Nanobody variants against a Monilinia SPX domain-containing protein

The target is an SPX domain-containing protein from Monilinia: MSQNNTTHEFEMNFDEYIESIHSDLAYWEMLDETEVAITEQIARYEDRFLNTNFKIMVMERKRRQLASDSITPRVRQVELLSEYDNILNLLHPVLEWLKAQKEDLKDLWEARVRGDVETARDIEEAMDLEPAYF

The starting nanobody, numbered sequentially along its chain, is: QVQLVESGGGLVQAGGSLRLSCAASGLSLKYRNLGWFRQAPGKEREFVAAIFANGIAFYADSVKGRFTISRDNSKNTQYLQMNSLKPEDTAVYYCAATKVRSPNDEGGYDYWGQGTQVTVSS

Modelled complex:
Amino acid sequence: MSQNNTTHEFEMNFDEYIESIHSDLAYWEMLDETEVAITEQIARYEDRFLNTNFKIMVMERKRRQLASDSITPRVRQVELLSEYDNILNLLHPVLEWLKAQKEDLKDLWEARVRGDVETARDIEEAMDLEPAYF
Amino acid sequence: QVQLVESGGGLVQAGGSLRLSCAASGLSLKYRNLGWFRQAPGKEREFVAAIFANGIAFYADSVKGRFTISRDNSKNTQYLQMNSLKPEDTAVYYCAATKVRSPNDEGGYDYWGQGTQVTVSS
């Protein structure tokens, strides 16, 4: 068996995998949520949070497998570990931001339900959302 | 109209403490990234501390362990607790807030206070 999922995956598609993470993050950041119901917006942030958390988990698993890999030359191993660490340092703040976005959308929903226009407008501005009309 | 108004500055002896306050009107600080900056005479404005909406705080190396940024959402006010003050902390301190929150503070700060003077005597 010349191929295993962990070793072959790192060597064949490292750049592709990293690029796919960047593309997914860019896609989610570009998603226009101004015309969807708040409950759908909350669900979209929940999906982005779960997807980002899954990517972190996969990245950490691949990093651990690379760190224990006796085949990859040490110089290359150090370079790849550093690249994983750089990406992980970018993803963790995004994960926390996605959690905050979801919680603030709950506040927006509550403000809209009670007719608190001033609070709703403030949150809409902070989240760069189109204002709703009450 | 958005306003940020600093208070709590003044003259203090080296080793002393001050708590700066920044009260906001026209926006809710809860949903924004917040910061404190300072400018000493003849120097460029420099970063002091930031607190993001998720509650994570960052500090300049020169103030780590001595300064604490915090926020009280019920009063729409942020604070900078400054302990173990040194003469080199003498500056005008500005509070700041973002208009739109971002995960990495990439856009800088959009709203600024007028500043409050802190003077630390030796």

All structures and binding outcomes here are computed predictions, not measurements.

In round 1, Ser28Tyr and Arg32Val, engineered into CDR1 of the starting baseline, are predicted to loosen binding. Both original residues hydrogen-bond to target Asp122, and the arginine also forms salt bridges with target Asp122 and Glu125. Valine cannot pair with those acids, and tyrosine may crowd them, but the variant has no reliable placement to confirm either idea.

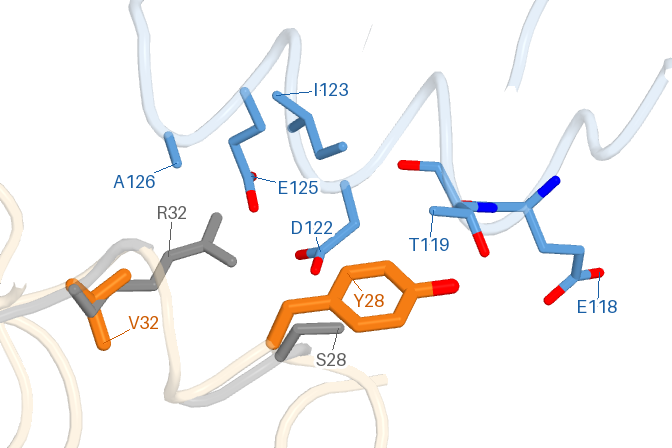
Ser28Tyr and Arg32Val overlaid on the baseline pose, with old side chains gray, new ones orange, and target residues including Asp122 and Glu125 blue. Dashes in these pictures mark polar contacts in a single prediction; some don't hold up in repeat predictions, and the text doesn't count them.

In round 2, Ser28His with Arg101Val seems to diminish predicted affinity. Binder Arg101, in CDR3, forms a salt bridge with target Asp104 and hydrogen-bonds to target Gln101. Valine's side chain can do neither, although the histidine may share the blame, and the new geometry is uncertain.

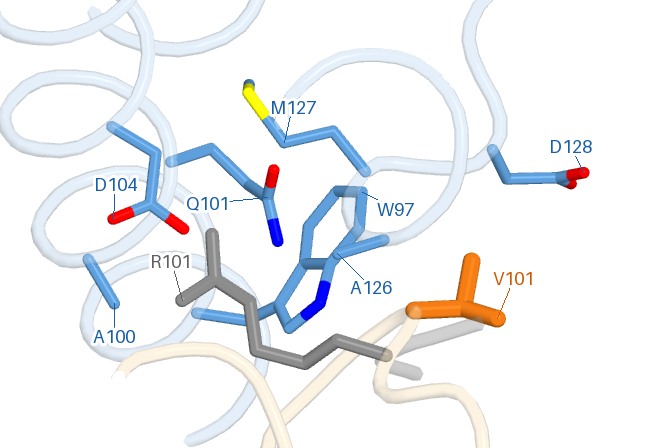
Arg101Val beside target Gln101, Asp104 and Ala126.

With Arg32Tyr and Val100Phe present in round 3, modelled binding appears diminished. The first removes the charge facing target Asp122 and Glu125, while the second puts a large nonpolar ring where valine rests against target Asp128. No dependable complex emerges, so a poor match between aromatics and this acidic stretch is only an inference.

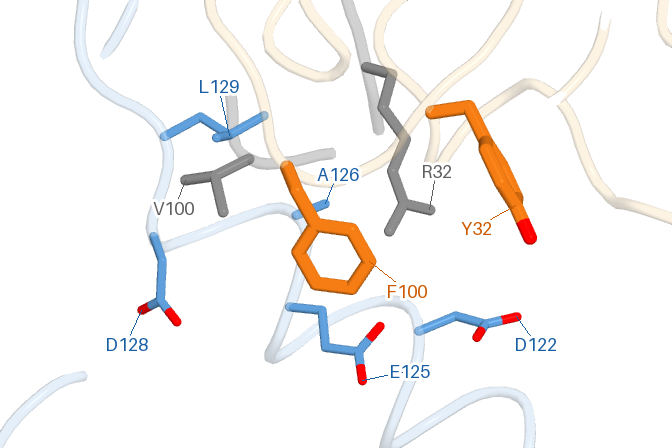
Arg32Tyr and Val100Phe near target Asp122, Glu125 and Asp128.

Round 4 pairs Leu27Asn with Arg101Val, and the variant is expected to come out behind the baseline. Binder Leu27 only grazes target Asp122, so losing the arginine's polar contacts is the more obvious suspect. Neither mutation is isolated, however, and the model cannot settle on a binding mode.

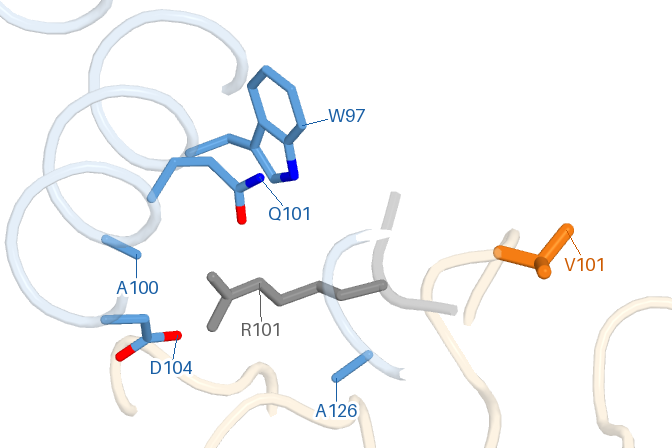
Arg101Val overlaid on the baseline pose near target Trp97, Gln101 and Asp104.

For Tyr31Arg with Asn104Thr in round 5, the computed verdict is detrimental. Binder Tyr31 lies against target Asp104, Asp107 and Ile123, hydrogen-bonding to Asp107, whereas binder Asn104 has no steady partner. The variant's placement is uncertain, but positive charge may be a poor substitute for the ring's fit, even beside acids.

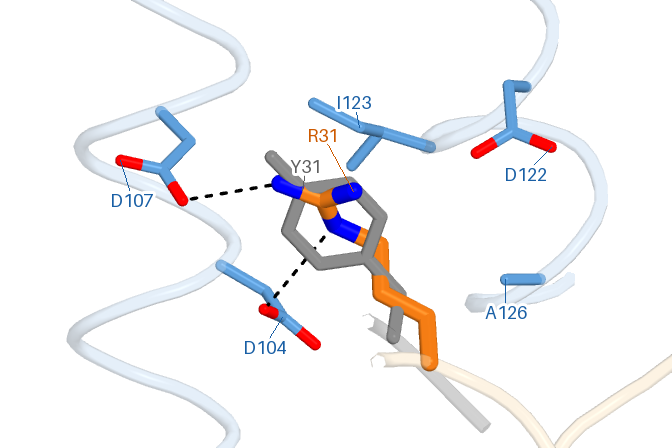
Tyr31Arg among target Asp104, Asp107 and Ile123.

The predicted effect of Leu27Ala in round 6 is weaker binding. The leucine's marginal contact with target Asp122 does not explain this, and the variant yields no trustworthy pose. The larger side chain may help hold CDR1 in shape.

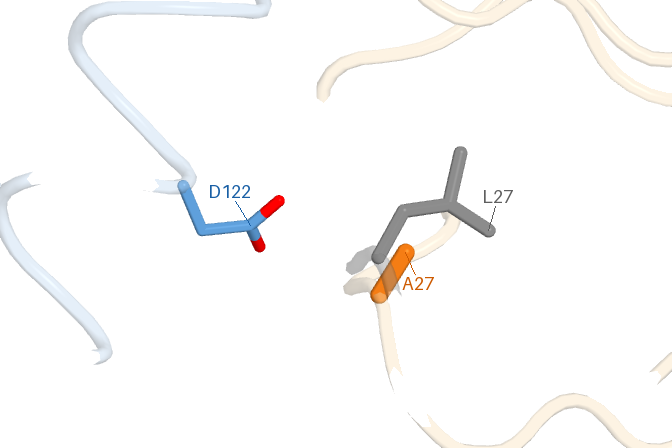
Leu27Ala near target Asp122.

Introduced into the baseline in round 7, Pro103Asn is predicted to loosen binding. This CDR3 proline sits against target Trp97, and with asparagine the binder has no clear placement. Proline probably supplies both a nonpolar face for the indole ring and a restraint on the loop.

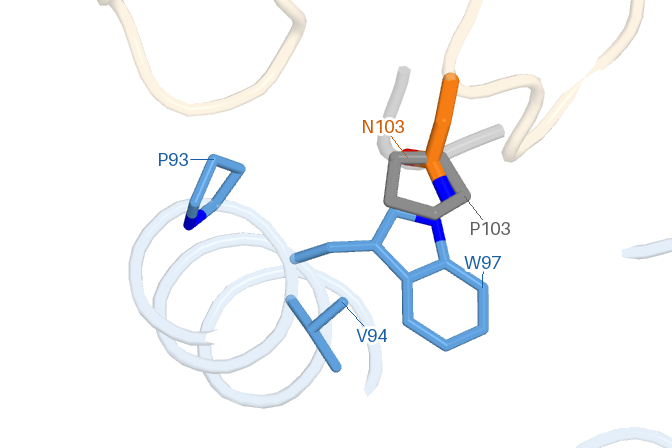
Pro103Asn overlaid on the baseline pose beside target Pro93, Val94 and Trp97.

In round 8, Asn54Ser seems to enhance predicted affinity greatly. The CDR2 asparagine hardly reaches target Glu96, whereas serine nestles against it, and binder Ile56 gains contact with the same glutamate. A shorter side chain plausibly lets the loop approach the helix more closely. Asn54Ser joins the baseline.

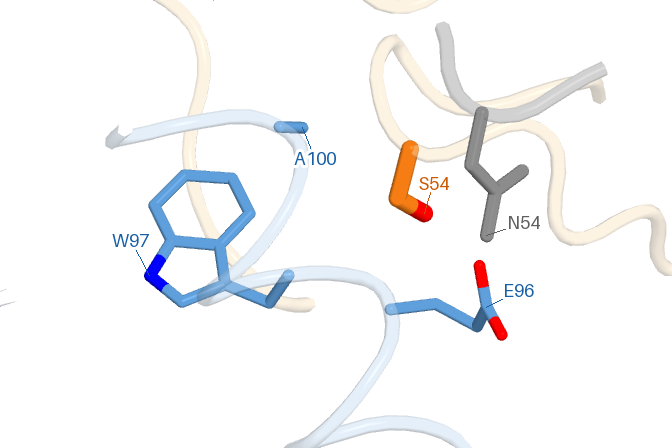
Asn54Ser beside target Glu96, Trp97 and Ala100.

In the presence of Tyr31Gln in round 9, modelled binding appears sharply diminished. The tyrosine's contacts with target Asp104, Asp107 and Ile123 give way to an unresolved binding mode. Glutamine can still form hydrogen bonds, so this result, like the earlier arginine variant, suggests that the aromatic ring matters.

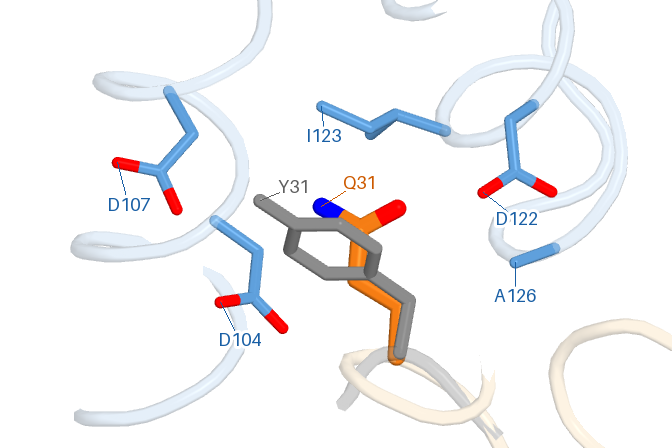
Tyr31Gln overlaid on the baseline pose near target Asp104, Asp107 and Ile123.

Tested alone in round 10, Ser28Asn is expected to fall behind the baseline. The serine's hydrogen bonds to target Asp122 dwindle to a glancing contact, and binder Arg32 loses its bond to that residue's backbone. A new contact between binder Ile56 and target Pro93 apparently does not compensate.

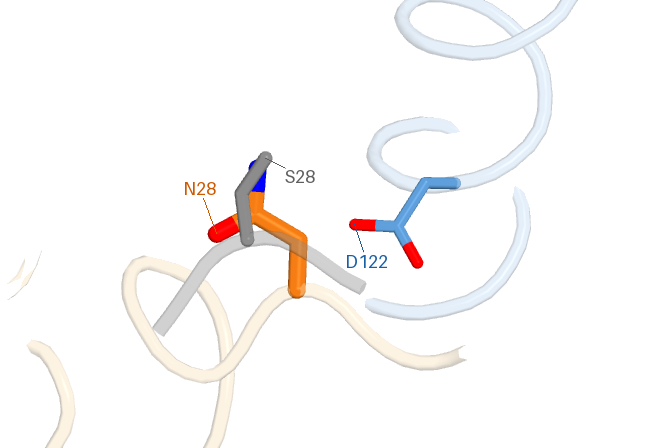
Ser28Asn beside target Asp122.

Round 11 combines Lys99Arg and Arg101Asn, and the computed verdict is unfavorable. At binder position 99, arginine still touches target Glu125 but lacks the lysine's salt bridge. Binder Asn101 hydrogen-bonds to target Trp97 and Gln101 and keeps the backbone bond to target Ala126, yet gives up the salt bridge to target Asp104 and the contact with target Met127. Either lost charge pair could contribute.

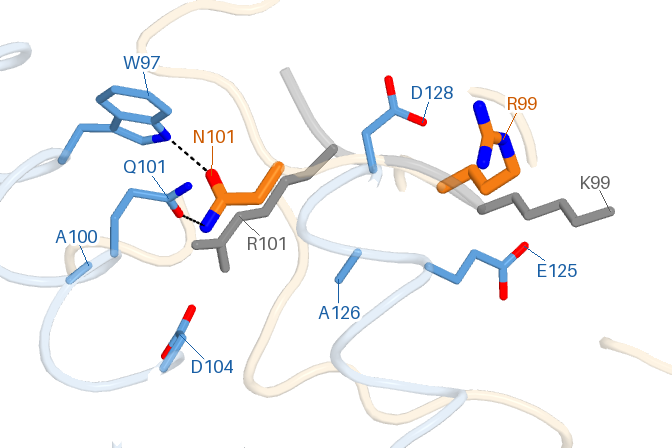
Lys99Arg and Arg101Asn near target Trp97, Gln101, Asp104 and Glu125.

The expected effect of Pro103Gly with Asp105Phe in round 12 is weaker binding. Target Trp97 loses contact with binder positions 103 and 101, and the phenylalanine, like the aspartate it replaces, finds no lasting partner. This fits the role inferred for the proline in round 7, though the two mutations are not separated.

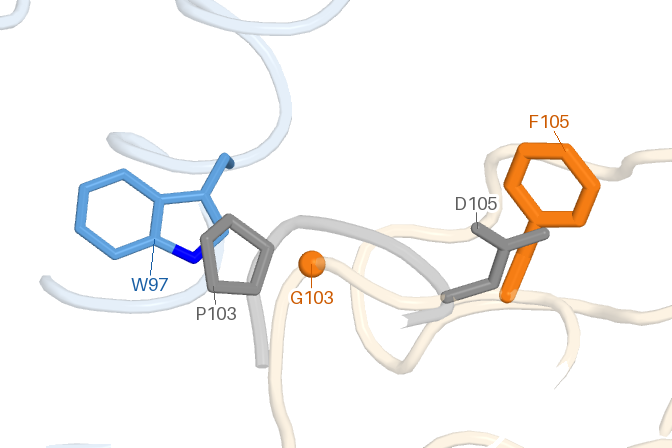
Pro103Gly and Asp105Phe near target Trp97.

Built into the baseline in round 13, Ser28Asn and Asp105Pro are predicted to tighten binding. Binder Pro105 meets target Pro93, binder Phe52 settles against target Pro93, Glu96 and Trp97, and binder Asn28 now hydrogen-bonds to target Asp122. In exchange, target Asp107 loses its salt bridge with binder Lys30 and its packing with binder Tyr31, and binder Ser54 eases away from target Glu96. Since Ser28Asn alone hurts the same baseline, the gain points to the proline, which may shape CDR3 while adding nonpolar contact. Both mutations are carried forward.

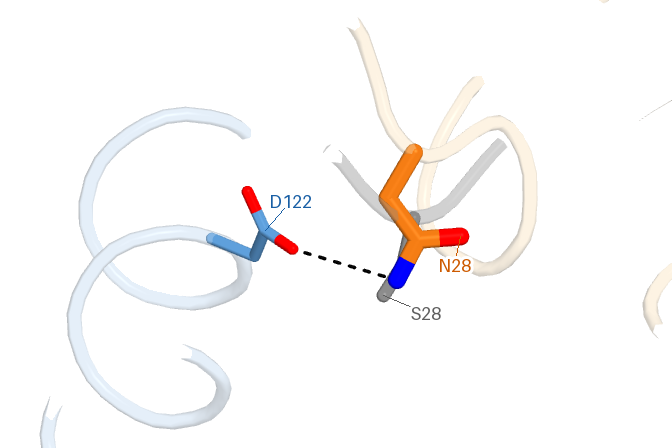
Ser28Asn with target Asp122.

In round 14, Ala53Lys seems to reduce predicted affinity. The CDR2 alanine only brushes target Asp104, while lysine forms salt bridges with target Asp104 and Asp107. However, binder Arg32 loses its salt bridge to target Asp122, and binder Phe52 and Arg101 lose packing against target Trp97 and Asp104, respectively. The long side chain apparently gains its charge pairs at its neighbors' expense.

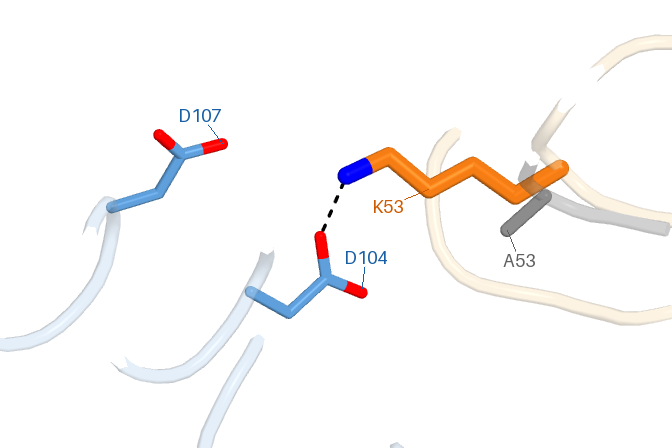
Ala53Lys beside target Asp104 and Asp107.

With Phe52Met and Arg101Leu in round 15, modelled binding appears greatly diminished. The pair removes both the ring lying against target Pro93, Glu96 and Trp97 and the arginine bonded to target Ala100, Gln101 and Asp104. Leucine cannot replace those polar bonds, and methionine lacks the flat face. No credible pose remains, and the loss cannot be divided between them.

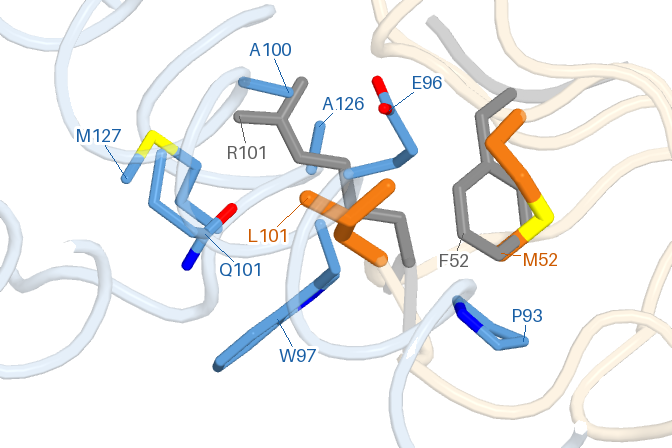
Phe52Met and Arg101Leu overlaid on the baseline pose near target Pro93, Trp97 and Gln101.

In round 16, Ser54Thr with Ile56Leu is expected to come out about level with the baseline. Where serine only skims the helix, threonine hydrogen-bonds to target Glu96 and touches target Lys99 and Ala100. Leucine keeps the isoleucine's contact with target Glu96. The added contacts bring no clear benefit, and the baseline stays.

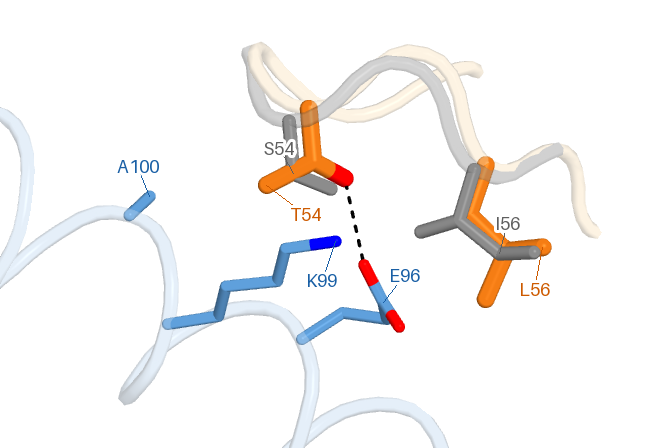
Ser54Thr and Ile56Leu beside target Glu96, Lys99 and Ala100.

For Ile56Gly with Val100Lys in round 17, the computed verdict is beneficial. Lysine keeps the valine's contact with target Asp128 and adds a salt bridge to it. Glycine largely withdraws from target Glu96, perhaps making room for binder Ser54, which now hydrogen-bonds to that glutamate's side chain and backbone and touches target Lys99. Either mutation may drive the gain, and both are kept.

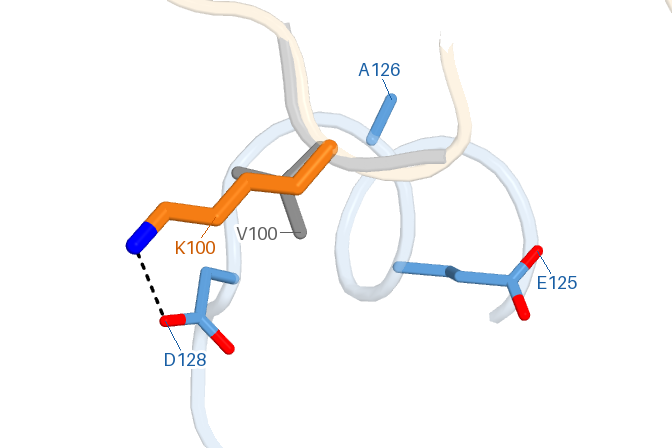
Val100Lys near target Glu125, Ala126 and Asp128.

The best design overall carries Ser28Asn, Asn54Ser, Ile56Gly, Val100Lys and Asp105Pro. Its interface is modelled with confidence, and it is predicted to bind far better than the start.

Its sequence is: QVQLVESGGGLVQAGGSLRLSCAASGLNLKYRNLGWFRQAPGKEREFVAAIFASGGAFYADSVKGRFTISRDNSKNTQYLQMNSLKPEDTAVYYCAATKKRSPNPEGGYDYWGQGTQVTVSS

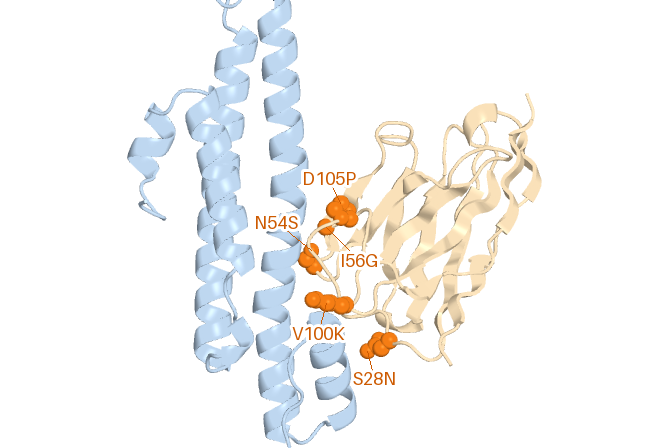
The whole final complex, with the target pale blue, the binder pale orange, and side chains that differ from the start as orange spheres.

The predictions favor a binder that meets this target's acids with well-placed positive charges: Arg32 at target Asp122 and Glu125, Arg101 at target Asp104, and possibly Lys100 at target Asp128, though all three are judged only from paired mutations. Single mutations support keeping binder Tyr31 against target Asp104 and Ile123, binder Pro103 against target Trp97, and binder Leu27 despite its slight contact.

Along the target helix from His92 to Ala100, they favor a small hydroxyl side chain at binder position 54 and proline at 105, with the rings of binder Phe52 and Phe58 covering the surface. Binder position 28 appears best served by a hydrogen bond to target Asp122, which asparagine makes here only alongside Pro105. The predictions argue against replacing the two arginines, trading binder Tyr31 or Pro103 for flexible polar residues, and adding a charge, as at binder position 53, that disturbs existing contacts.